# A nanobody on a helical bacterial surface

Our target was a HEPN domain-containing protein from bacteria, a mostly helical fold. The binder was a nanobody, numbered straight along its chain. No complex here was made or measured: the structures are predictions, and every effect I report rests on a structure prediction model's own score for the interface.

The target sequence: MTSEQEALIAKAERSLAAAKTLHAEKHPDFAISRLYYAMFYLAEALLLGDGLTFSRHSAVIAAFGKHFAKTARLPAEYHLFLREAQDMRNLGDYDTGATLTEADSAEQLRRADDFLQVAQRFLDDMSKR

The starting nanobody: QVQLQESGGGLVQAGGSLRLSCAASGNISSRAFMGWYRQAPGKEREFVAGILRDYTEYADSVKGRFTISRDNAKNTVYLQMNSLKPEDTAVYYCAARNESESDYYWGQGTQVTVSS

The predicted pose of the binder on its target:
């Protein structure tokens, strides 16, 4: 991994740790926002391994799907996890009556942790080549 | 313990349609990832389509021709295959993965043969 990829993984780890605290303090909407960013940073780190960077969130998410999910370089569900996380973050940001629950943030925690482990293995394998 | 049973395969002319079904039984989560993979003779198994809740993903080779859907009441996932080509000839496998597990469950496969 490059130092830039390491920085993105570190941001993902810190975002996941922050989300764990927010979830434990019963702030599922804030936890879910941090979990989206954790997954987003993982997608950016993976894309950077292909020499790709983008300025818009939608471009990052679309490129991750194109280069990793549709090609089966990673299991397809991680792109679906990221898309769902984006929608859940948007729901929490725009709806003062939003019903994001502690069960929702618990599920997103498991998914973000899973994605972190898969992304780290992939990047470690690429570095050994 | 999850068991997957595919059905709906068969022989069809190029340009035709088929609908595959995959019935899941056992401890499958309503939030599990489910999908379709295929393997042609002499080739590696490849991703076709996947579904998580209402979110779908397609391989580029099938996008616009195939549609994945899910009936949670029946624990069944479907693959509607339109505009079939000889290149679509393969054994089609259903796959599922619960959110807390690392391994996929696989069906036994159903043969799809598209004649020119």
């Amino acid at each position: 991994m490059t130092s830039e990829q390491e920085a993105l993984i570190a941001k993902a780890e810190r975002s996941l740790a922050a989300a764990k605290t927010l979830h434990a303090e019963k702030h599922p909407d804030f936890a879910i926002s941090r979990l989206y960013y954790a997954m987003f940073y993982l997608a950016e780190a993976l894309l950077l391994g292909d020499g790709l960077t983008f300025s818009r969130h939608s471009a990052v998410i679309a490129a991750f799907g194109k280069h990793f999910a549709k090609t089966a370089r990673l299991p397809a569900e991680y792109h679906l996890f990221l898309r769902e996380a984006q929608d859940m973050r948007n729901l929490g940001d725009y709806d003062t009556g939003a019903t994001l629950t502690e069960a929702d943030s618990a599920e997103q925690l498991r998914r973000a942790d899973d994605f972190l482990q898969v992304a780290q293995r992939f990047l470690d394998d690429m570095s050994k080549r | 313990q999850v068991q997957l049973q595919e059905s709906g395969g068969g022989l069809v002319q190029a340009g035709g349609s088929l609908r595959l079904s995959c019935a899941a039984s056992g401890n499958i989560s309503s939030r599990a990832f489910m999908g379709w993979y295929r393997q042609a003779p002499g080739k590696e198994r490849e991703f076709v389509a996947g579904i998580l809740r209402d979110y779908t993903e397609y391989a580029d080779s099938v996008k616009g021709r195939f549609t994945i859907s899910r009936d949670n009441a029946k624990n069944t996932v479907y693959l509607q295959m339109n505009s079939l080509k000889p290149e679509d000839t393969a054994v089609y496998y259903c796959a599922a993965r619960n959110e807390s597990e690392s391994d996929y469950y696989w069906g036994q496969g159903t043969q799809v043969t598209v004649s020119s």

In its modelled pose, the starting design lay across target helices, with one edge at the target's loop residue Lys70. From CDR1, binder Arg31 paired with target Glu84 and Glu107, while Phe33 packed on Glu77 and Leu80. CDR2 ran over Leu80, Phe81, Arg83 and Glu84. In CDR3, Arg97 formed salt bridges with Glu77 and Asp114, and Tyr104 hydrogen-bonded to Glu77. This was the first parent sequence.

## The CDR1 and CDR2 face

The first variant combined Phe33→His + Glu57→Tyr. Phe33 packed on target Glu77 and Leu80. Glu57, in CDR2, formed a salt bridge with Arg83, hydrogen-bonded to His79 and packed on Ala69, Lys70 and Leu80. With both substitutions, the predicted affinity of the binder for the target fell sharply. The model gave no reliable placement, so there were no new contacts to read. Losing the negative charge beside Lys70 and Arg83 may have contributed, but the pair can't be separated. The parent stayed.

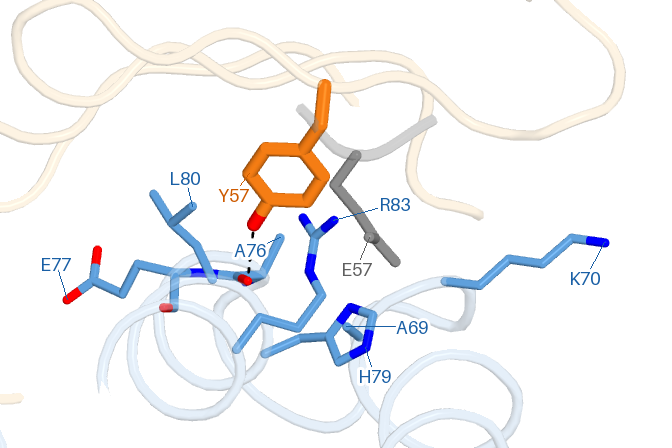
Close-up of Glu57→Tyr, with the old side chain in gray, the new one in orange and target residues, including Lys70, His79 and Arg83, in blue. In every panel, a dashed line is a polar contact in that particular model; a bond that most other predictions lack is treated as absent in the text.

Next came Arg53→Ile, also in CDR2. Arg53 packed on target Glu84 and formed a salt bridge with it. The predicted effect of this substitution on binding was detrimental, though not drastically so. Ile53 made only slight contact with Glu84 and Arg111. Probably the cost was the lost charge pairing, since isoleucine cannot replace it. The parent was kept.

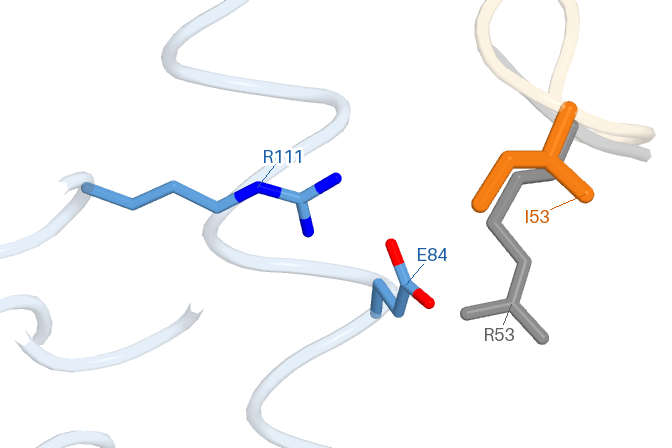
Close-up of Arg53→Ile with target residues Glu84 and Arg111.

The third variant joined Arg53→Leu + Glu57→Tyr, touching the Glu84 salt bridge and the Arg83 salt bridge together. Predicted binding affinity turned out much lower, and again the pose could not be trusted. Both substitutions removed a charge that had an opposite partner on the target, a plausible reason, though their shares remain unknown. We went back to the same parent sequence.

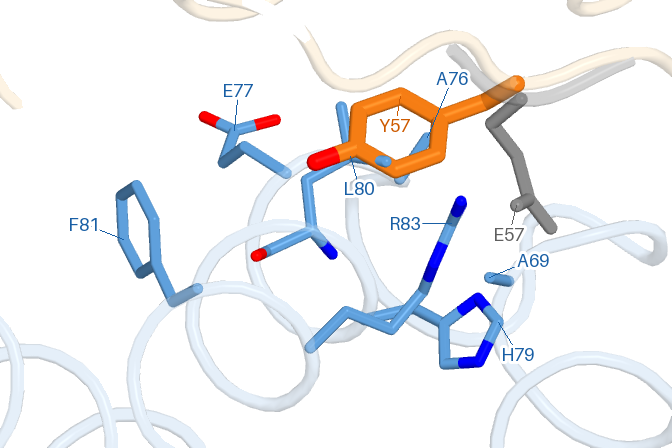
Close-up of Glu57→Tyr, laid onto the earlier design's pose, with target residues including His79, Leu80 and Arg83.

Then position 57 was changed alone, by Glu57→Phe. The old glutamate still had its contacts with Arg83, His79 and the Lys70 edge. Engineered into the running best, this mutation was predicted to loosen binding to the target, and by a large margin. No dependable pose emerged. Phenylalanine is bulky and uncharged, so it could not answer the positive charges of Lys70 and Arg83. The parent remained in place.

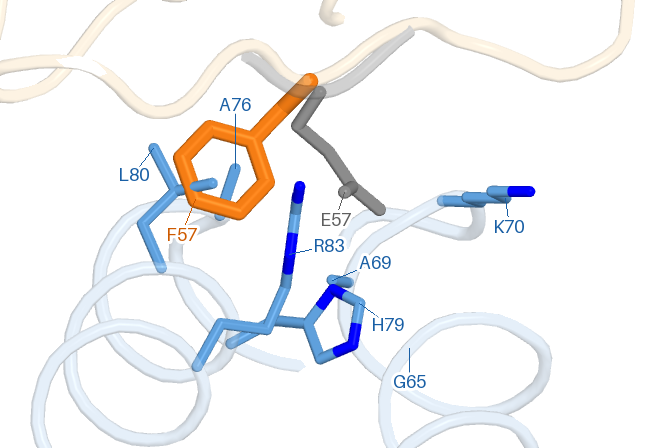
Close-up of Glu57→Phe, laid onto the earlier design's pose, with target residues including Lys70, His79 and Arg83.

The fifth variant carried Leu52→Pro + Tyr55→Pro, both in CDR2. Leu52 packed on target Leu80 and Phe81. Tyr55 packed on Leu80, Arg83, Glu84 and Asp87, with a hydrogen bond to Asp87. With this pair, predicted affinity dropped heavily, and the model had no confident arrangement to offer. Proline is rigid and smaller than either original side chain, so lost packing and a disturbed loop are both possible. The parent was unchanged.

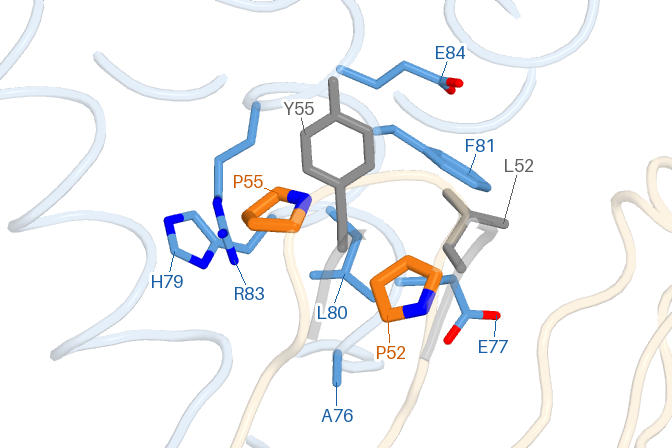
Close-up of Leu52→Pro and Tyr55→Pro, laid onto the earlier design's pose, with target residues including Leu80, Phe81, Arg83 and Glu84.

## The CDR2 edge beside Lys70

We returned to position 57 with Glu57→Met, which put a flexible, uncharged chain where the glutamate had met Arg83, His79 and Lys70. The predicted effect on binding was strongly detrimental. Once more the placement was too uncertain to interpret. As with phenylalanine, the missing negative charge is the likeliest reason. The parent sequence held.

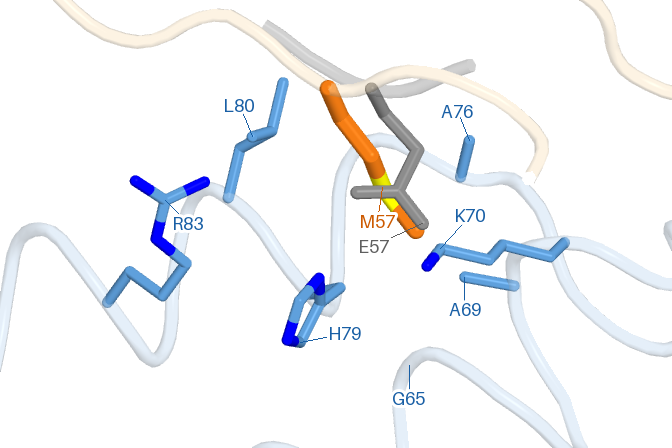
Close-up of Glu57→Met with target residues including Lys70, His79, Leu80 and Arg83.

The next substitution at that position was Glu57→Asp, which kept the acid but shortened the side chain. The glutamate it replaced had the same contacts as before. Predicted binding affinity turned out higher, and this variant became the parent sequence. Asp57 formed salt bridges with both Lys70 and Arg83 and kept the hydrogen bond to His79. Nearby, Phe33 gained packing on Ala76 and Phe47 on Lys70, while Arg31 gave up its salt bridge with Glu84. The second charge pairing probably helped.

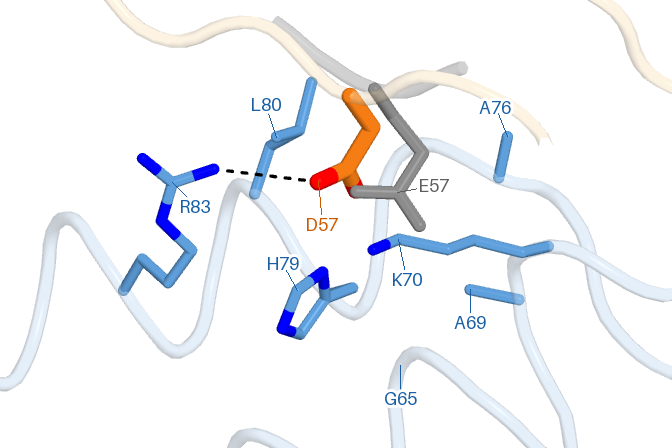
Close-up of Glu57→Asp with target residues including Lys70, His79, Leu80 and Arg83.

## From CDR1 to the CDR3 edge

On the new parent, Phe33→Ile replaced an aromatic ring that packed on target Ala76, Glu77 and Leu80. This mutation was predicted to loosen binding to the target severely. Ile33 packed on Glu77 and Phe81 instead. Arg31 exchanged its Glu107 salt bridge for one with Asp104, Tyr55 lost its packing on Leu80, and Arg97 lost its salt bridge with Asp114. Isoleucine is smaller and has no ring, which may have left this patch poorly filled. The aspartate-57 parent stayed.

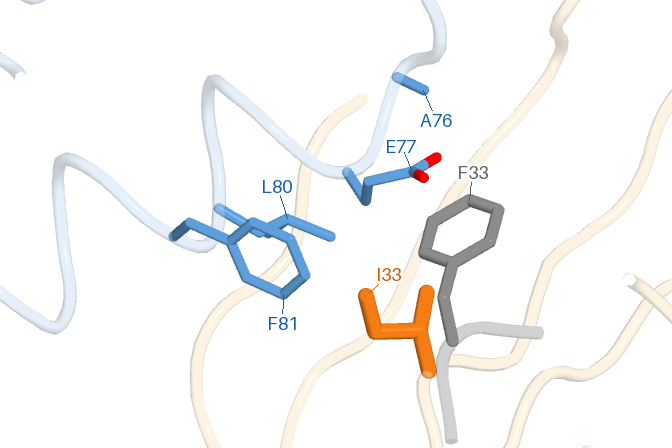
Close-up of Phe33→Ile with target residues Ala76, Glu77, Leu80 and Phe81.

The following variant paired Leu52→Ile + Glu99→Lys. Leu52 packed on Leu80 and Phe81; Glu99, in CDR3, formed a salt bridge with target Arg111 but lay close to the like-charged Glu107. With both in place, predicted affinity fell, by a moderate step. Ile52 kept the same two packing partners, while Lys99 held no lasting contact. Arg31 moved its salt bridge from Glu107 to Asp104, and Tyr55 no longer packed on Leu80. The lost Arg111 salt bridge is one possible cause, but the pair hides which change mattered. Neither was carried forward.

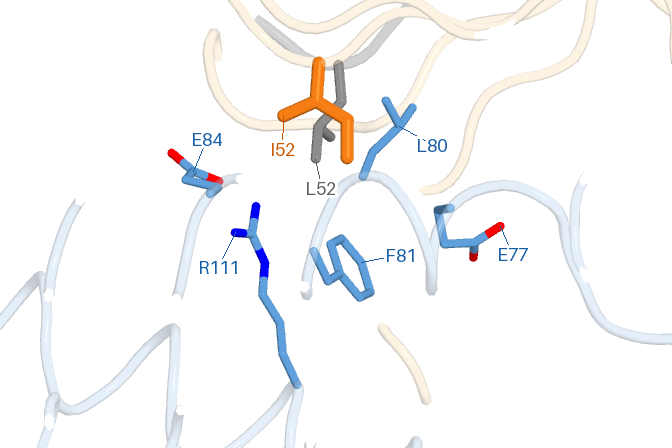
Close-up of Leu52→Ile with target residues including Leu80, Phe81 and Glu84.

Arg53→Ile was then tried again, now on the aspartate-57 parent. Arg53 still packed on and paired with Glu84. This time the predicted effect was neutral. Ile53 hardly met Glu84, but Arg31 picked up a salt bridge with that same glutamate, which may have compensated. With no gain, the parent kept its arginine.

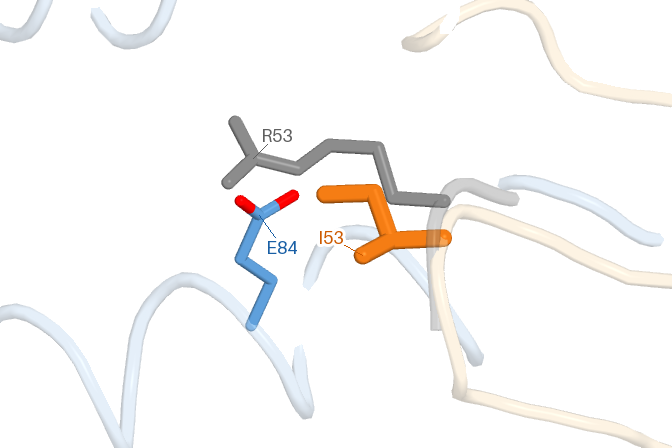
Close-up of Arg53→Ile with target residue Glu84.

## The middle of CDR2 and its neighbors

Tyr55→Arg came next. The tyrosine packed on Leu80, Arg83, Glu84 and Asp87 and hydrogen-bonded to Asp87. Predicted binding affinity turned out far lower. Arg55 did form a salt bridge with Asp87 and packed on Glu84, but it also sat close to target Arg83. That like-charge contact, along with the lost packing on Leu80, probably outweighed the new pairing. The parent was retained.

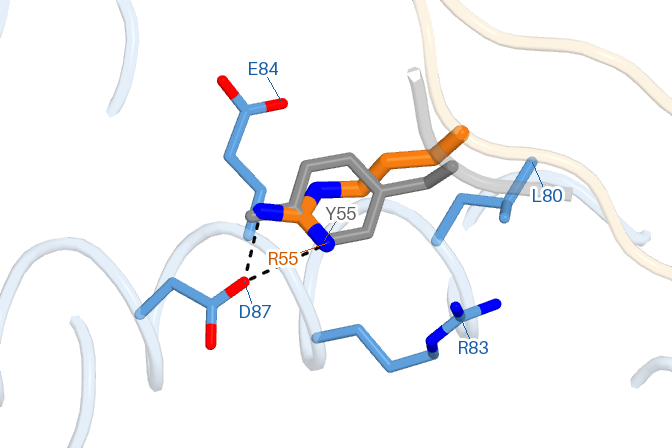
Close-up of Tyr55→Arg with target residues Leu80, Arg83, Glu84 and Asp87.

In CDR3, Glu99→Pro removed the side chain that was paired with Arg111 and crowded by Glu107. This mutation was predicted to preserve binding to the target. Pro99 only grazed Glu107. Perhaps losing a favorable and an unfavorable charge contact together roughly balanced out. The substitution was not adopted.

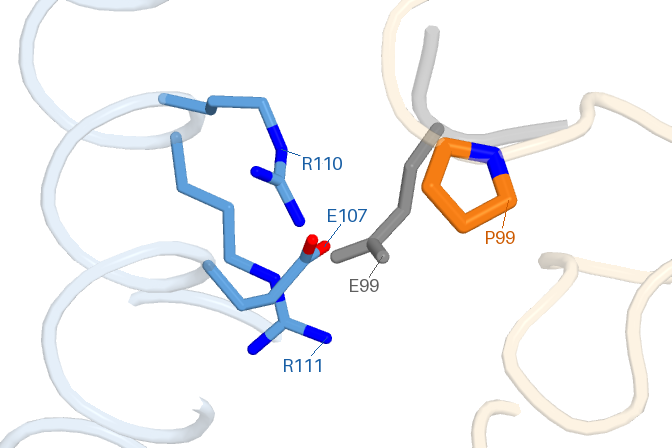
Close-up of Glu99→Pro with target residues Glu107, Arg110 and Arg111.

Leu52→Thr then tested the packing on Leu80 and Phe81 by itself. With this substitution, predicted affinity fell steeply, and no trustworthy pose was returned. Threonine is smaller and more polar than leucine, a poorer match for those two greasy target residues. The parent stood.

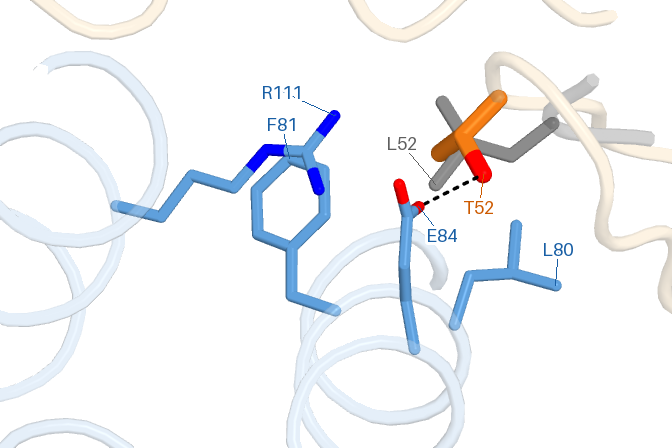
Close-up of Leu52→Thr with target residues including Leu80, Phe81 and Glu84.

The next variant combined Phe33→Tyr + Tyr55→Leu. Phe33 packed on Ala76, Glu77 and Leu80, and Tyr55 had its packing across Leu80 to Asp87 plus the Asp87 hydrogen bond. The predicted effect on binding was favorable, and both substitutions entered the parent sequence. Tyr33 kept Glu77 and Leu80; Leu55 kept Arg83 and Glu84. Leu52 added packing on Glu84, and Arg31 gained a salt bridge with Asp104 and a backbone hydrogen bond to Arg111. Phe47 lost its packing on Lys70. Tyr33 preserved the ring that isoleucine had lacked, which may have mattered, but the two effects were never separated.

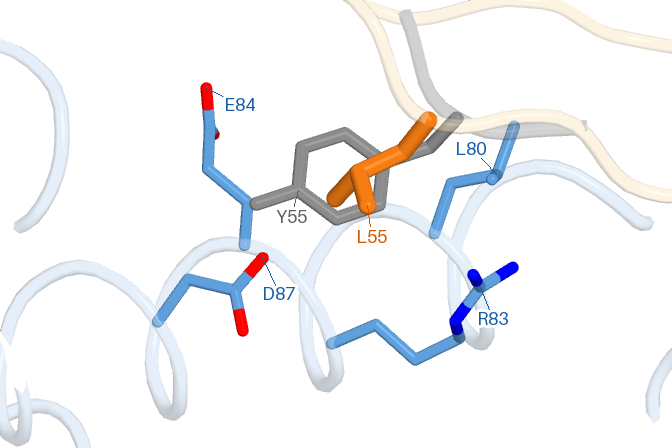
Close-up of Tyr55→Leu with target residues Leu80, Arg83, Glu84 and Asp87.

## Position 50 and the CDR3 tip

Gly50→Arg + Ser100→Glu changed two lightly engaged places: Gly50 brushed target Leu80, and Ser100 brushed Arg110. Predicted binding affinity turned out much lower, with no pose worth reading. A long, charged arginine in place of glycine beside Leu80 may have been too large, though the pair leaves this open. The parent was kept.

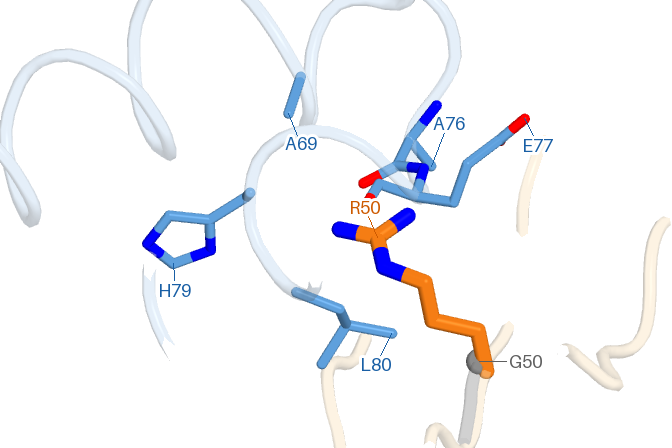
Close-up of Gly50→Arg, laid onto the earlier design's pose, with target residues including Ala76, Glu77 and Leu80.

Glu99→Lys + Glu101→Ala followed. Glu99 now packed on Glu107 and formed a salt bridge with Arg110; Glu101 had no lasting contact. Together these mutations were predicted to tighten binding to the target, and they joined the parent sequence. Yet Lys99 made no steady contact, and Ala101 only skimmed Asp114. Arg97 gained packing on Glu77, while Arg31 lost its Glu107 salt bridge. Less negative charge near acidic Glu107 and Asp114 might have helped, but the contacts explain the gain only in part.

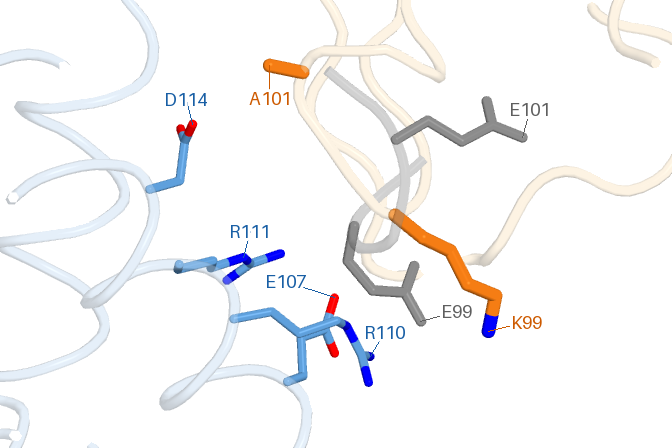
Close-up of Glu99→Lys and Glu101→Ala with target residues Glu107, Arg110, Arg111 and Asp114.

On that parent, Tyr33→Asp + Tyr58→Trp altered the ring packed on Glu77 and Leu80 and a tyrosine lightly touching Lys70. With this pair, predicted affinity fell drastically, and the pose was lost. Aspartate would bring a negative charge towards target Glu77 and give up the ring, a likely problem, though Trp58 could also have contributed. The parent did not change.

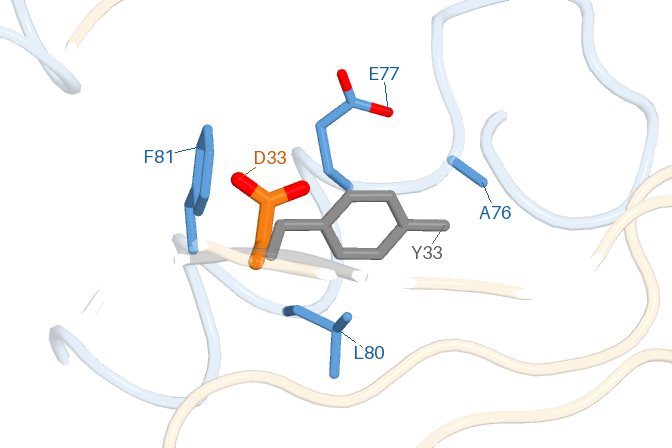
Close-up of Tyr33→Asp with target residues Ala76, Glu77, Leu80 and Phe81.

Gly50→Arg + Lys99→Tyr put arginine at position 50 again, beside Leu80, and replaced a lysine that had no steady partner. The predicted effect was severely detrimental, without a usable pose. Arginine's bulk at position 50 is again a reasonable suspect, but it was never tested alone. The parent sequence was left as it stood.

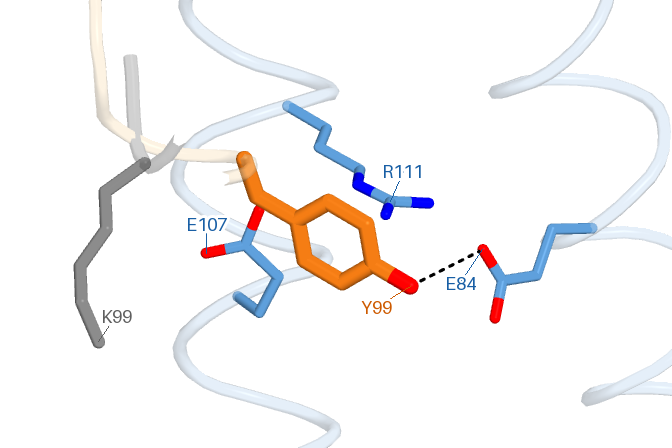
Close-up of Lys99→Tyr with target residues Glu84, Glu107 and Arg111.

## The whole interface, and what it asks for

That was the last variant. The overall best was therefore the parent carrying Phe33→Tyr, Tyr55→Leu, Glu57→Asp, Glu99→Lys and Glu101→Ala, predicted to bind far better than the starting design.

The final sequence: QVQLQESGGGLVQAGGSLRLSCAASGNISSRAYMGWYRQAPGKEREFVAGILRDLTDYADSVKGRFTISRDNAKNTVYLQMNSLKPEDTAVYYCAARNKSASDYYWGQGTQVTVSS

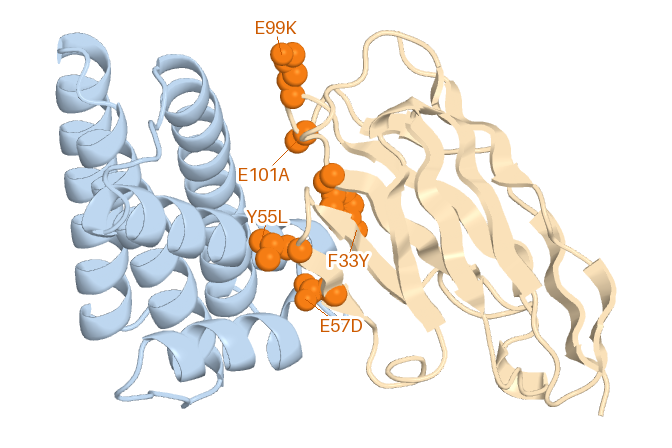
The whole final complex, with the target in pale blue, the binder in pale orange and the side chains that differ from the start shown as orange spheres.

The predictions favored a short acid at position 57, close to target His79 and Arg83. Aspartate did better than glutamate, and every uncharged replacement went with a large loss, two of them in single substitutions. At position 52 they favored leucine against Leu80 and Phe81: threonine alone was costly, and proline and isoleucine appeared only in losing pairs.

Position 33 seemed to want a large ring over Glu77 and Leu80. Isoleucine alone was poor, and tyrosine did well in company with Leu55; histidine and aspartate failed, but only alongside other changes. At position 55, leucine was accepted beside Arg83 and Glu84, while arginine was strongly disfavored.

Arg53 paired with Glu84, but its worth depended on the background, since isoleucine cost binding once and was neutral later. Arg97, never varied, paired with Glu77 and Asp114 in the final model and is a sensible residue to keep. Position 99 tolerated proline, and lysine there went both ways depending on its companions, so it offers no firm rule. Arginine at position 50 is best avoided, with the caution that it was only seen in pairs.

In short, the predictions favored greasy packing on Leu80 and Phe81, an acid for Arg83, and basic side chains for the target's acidic residues, with like charges kept apart.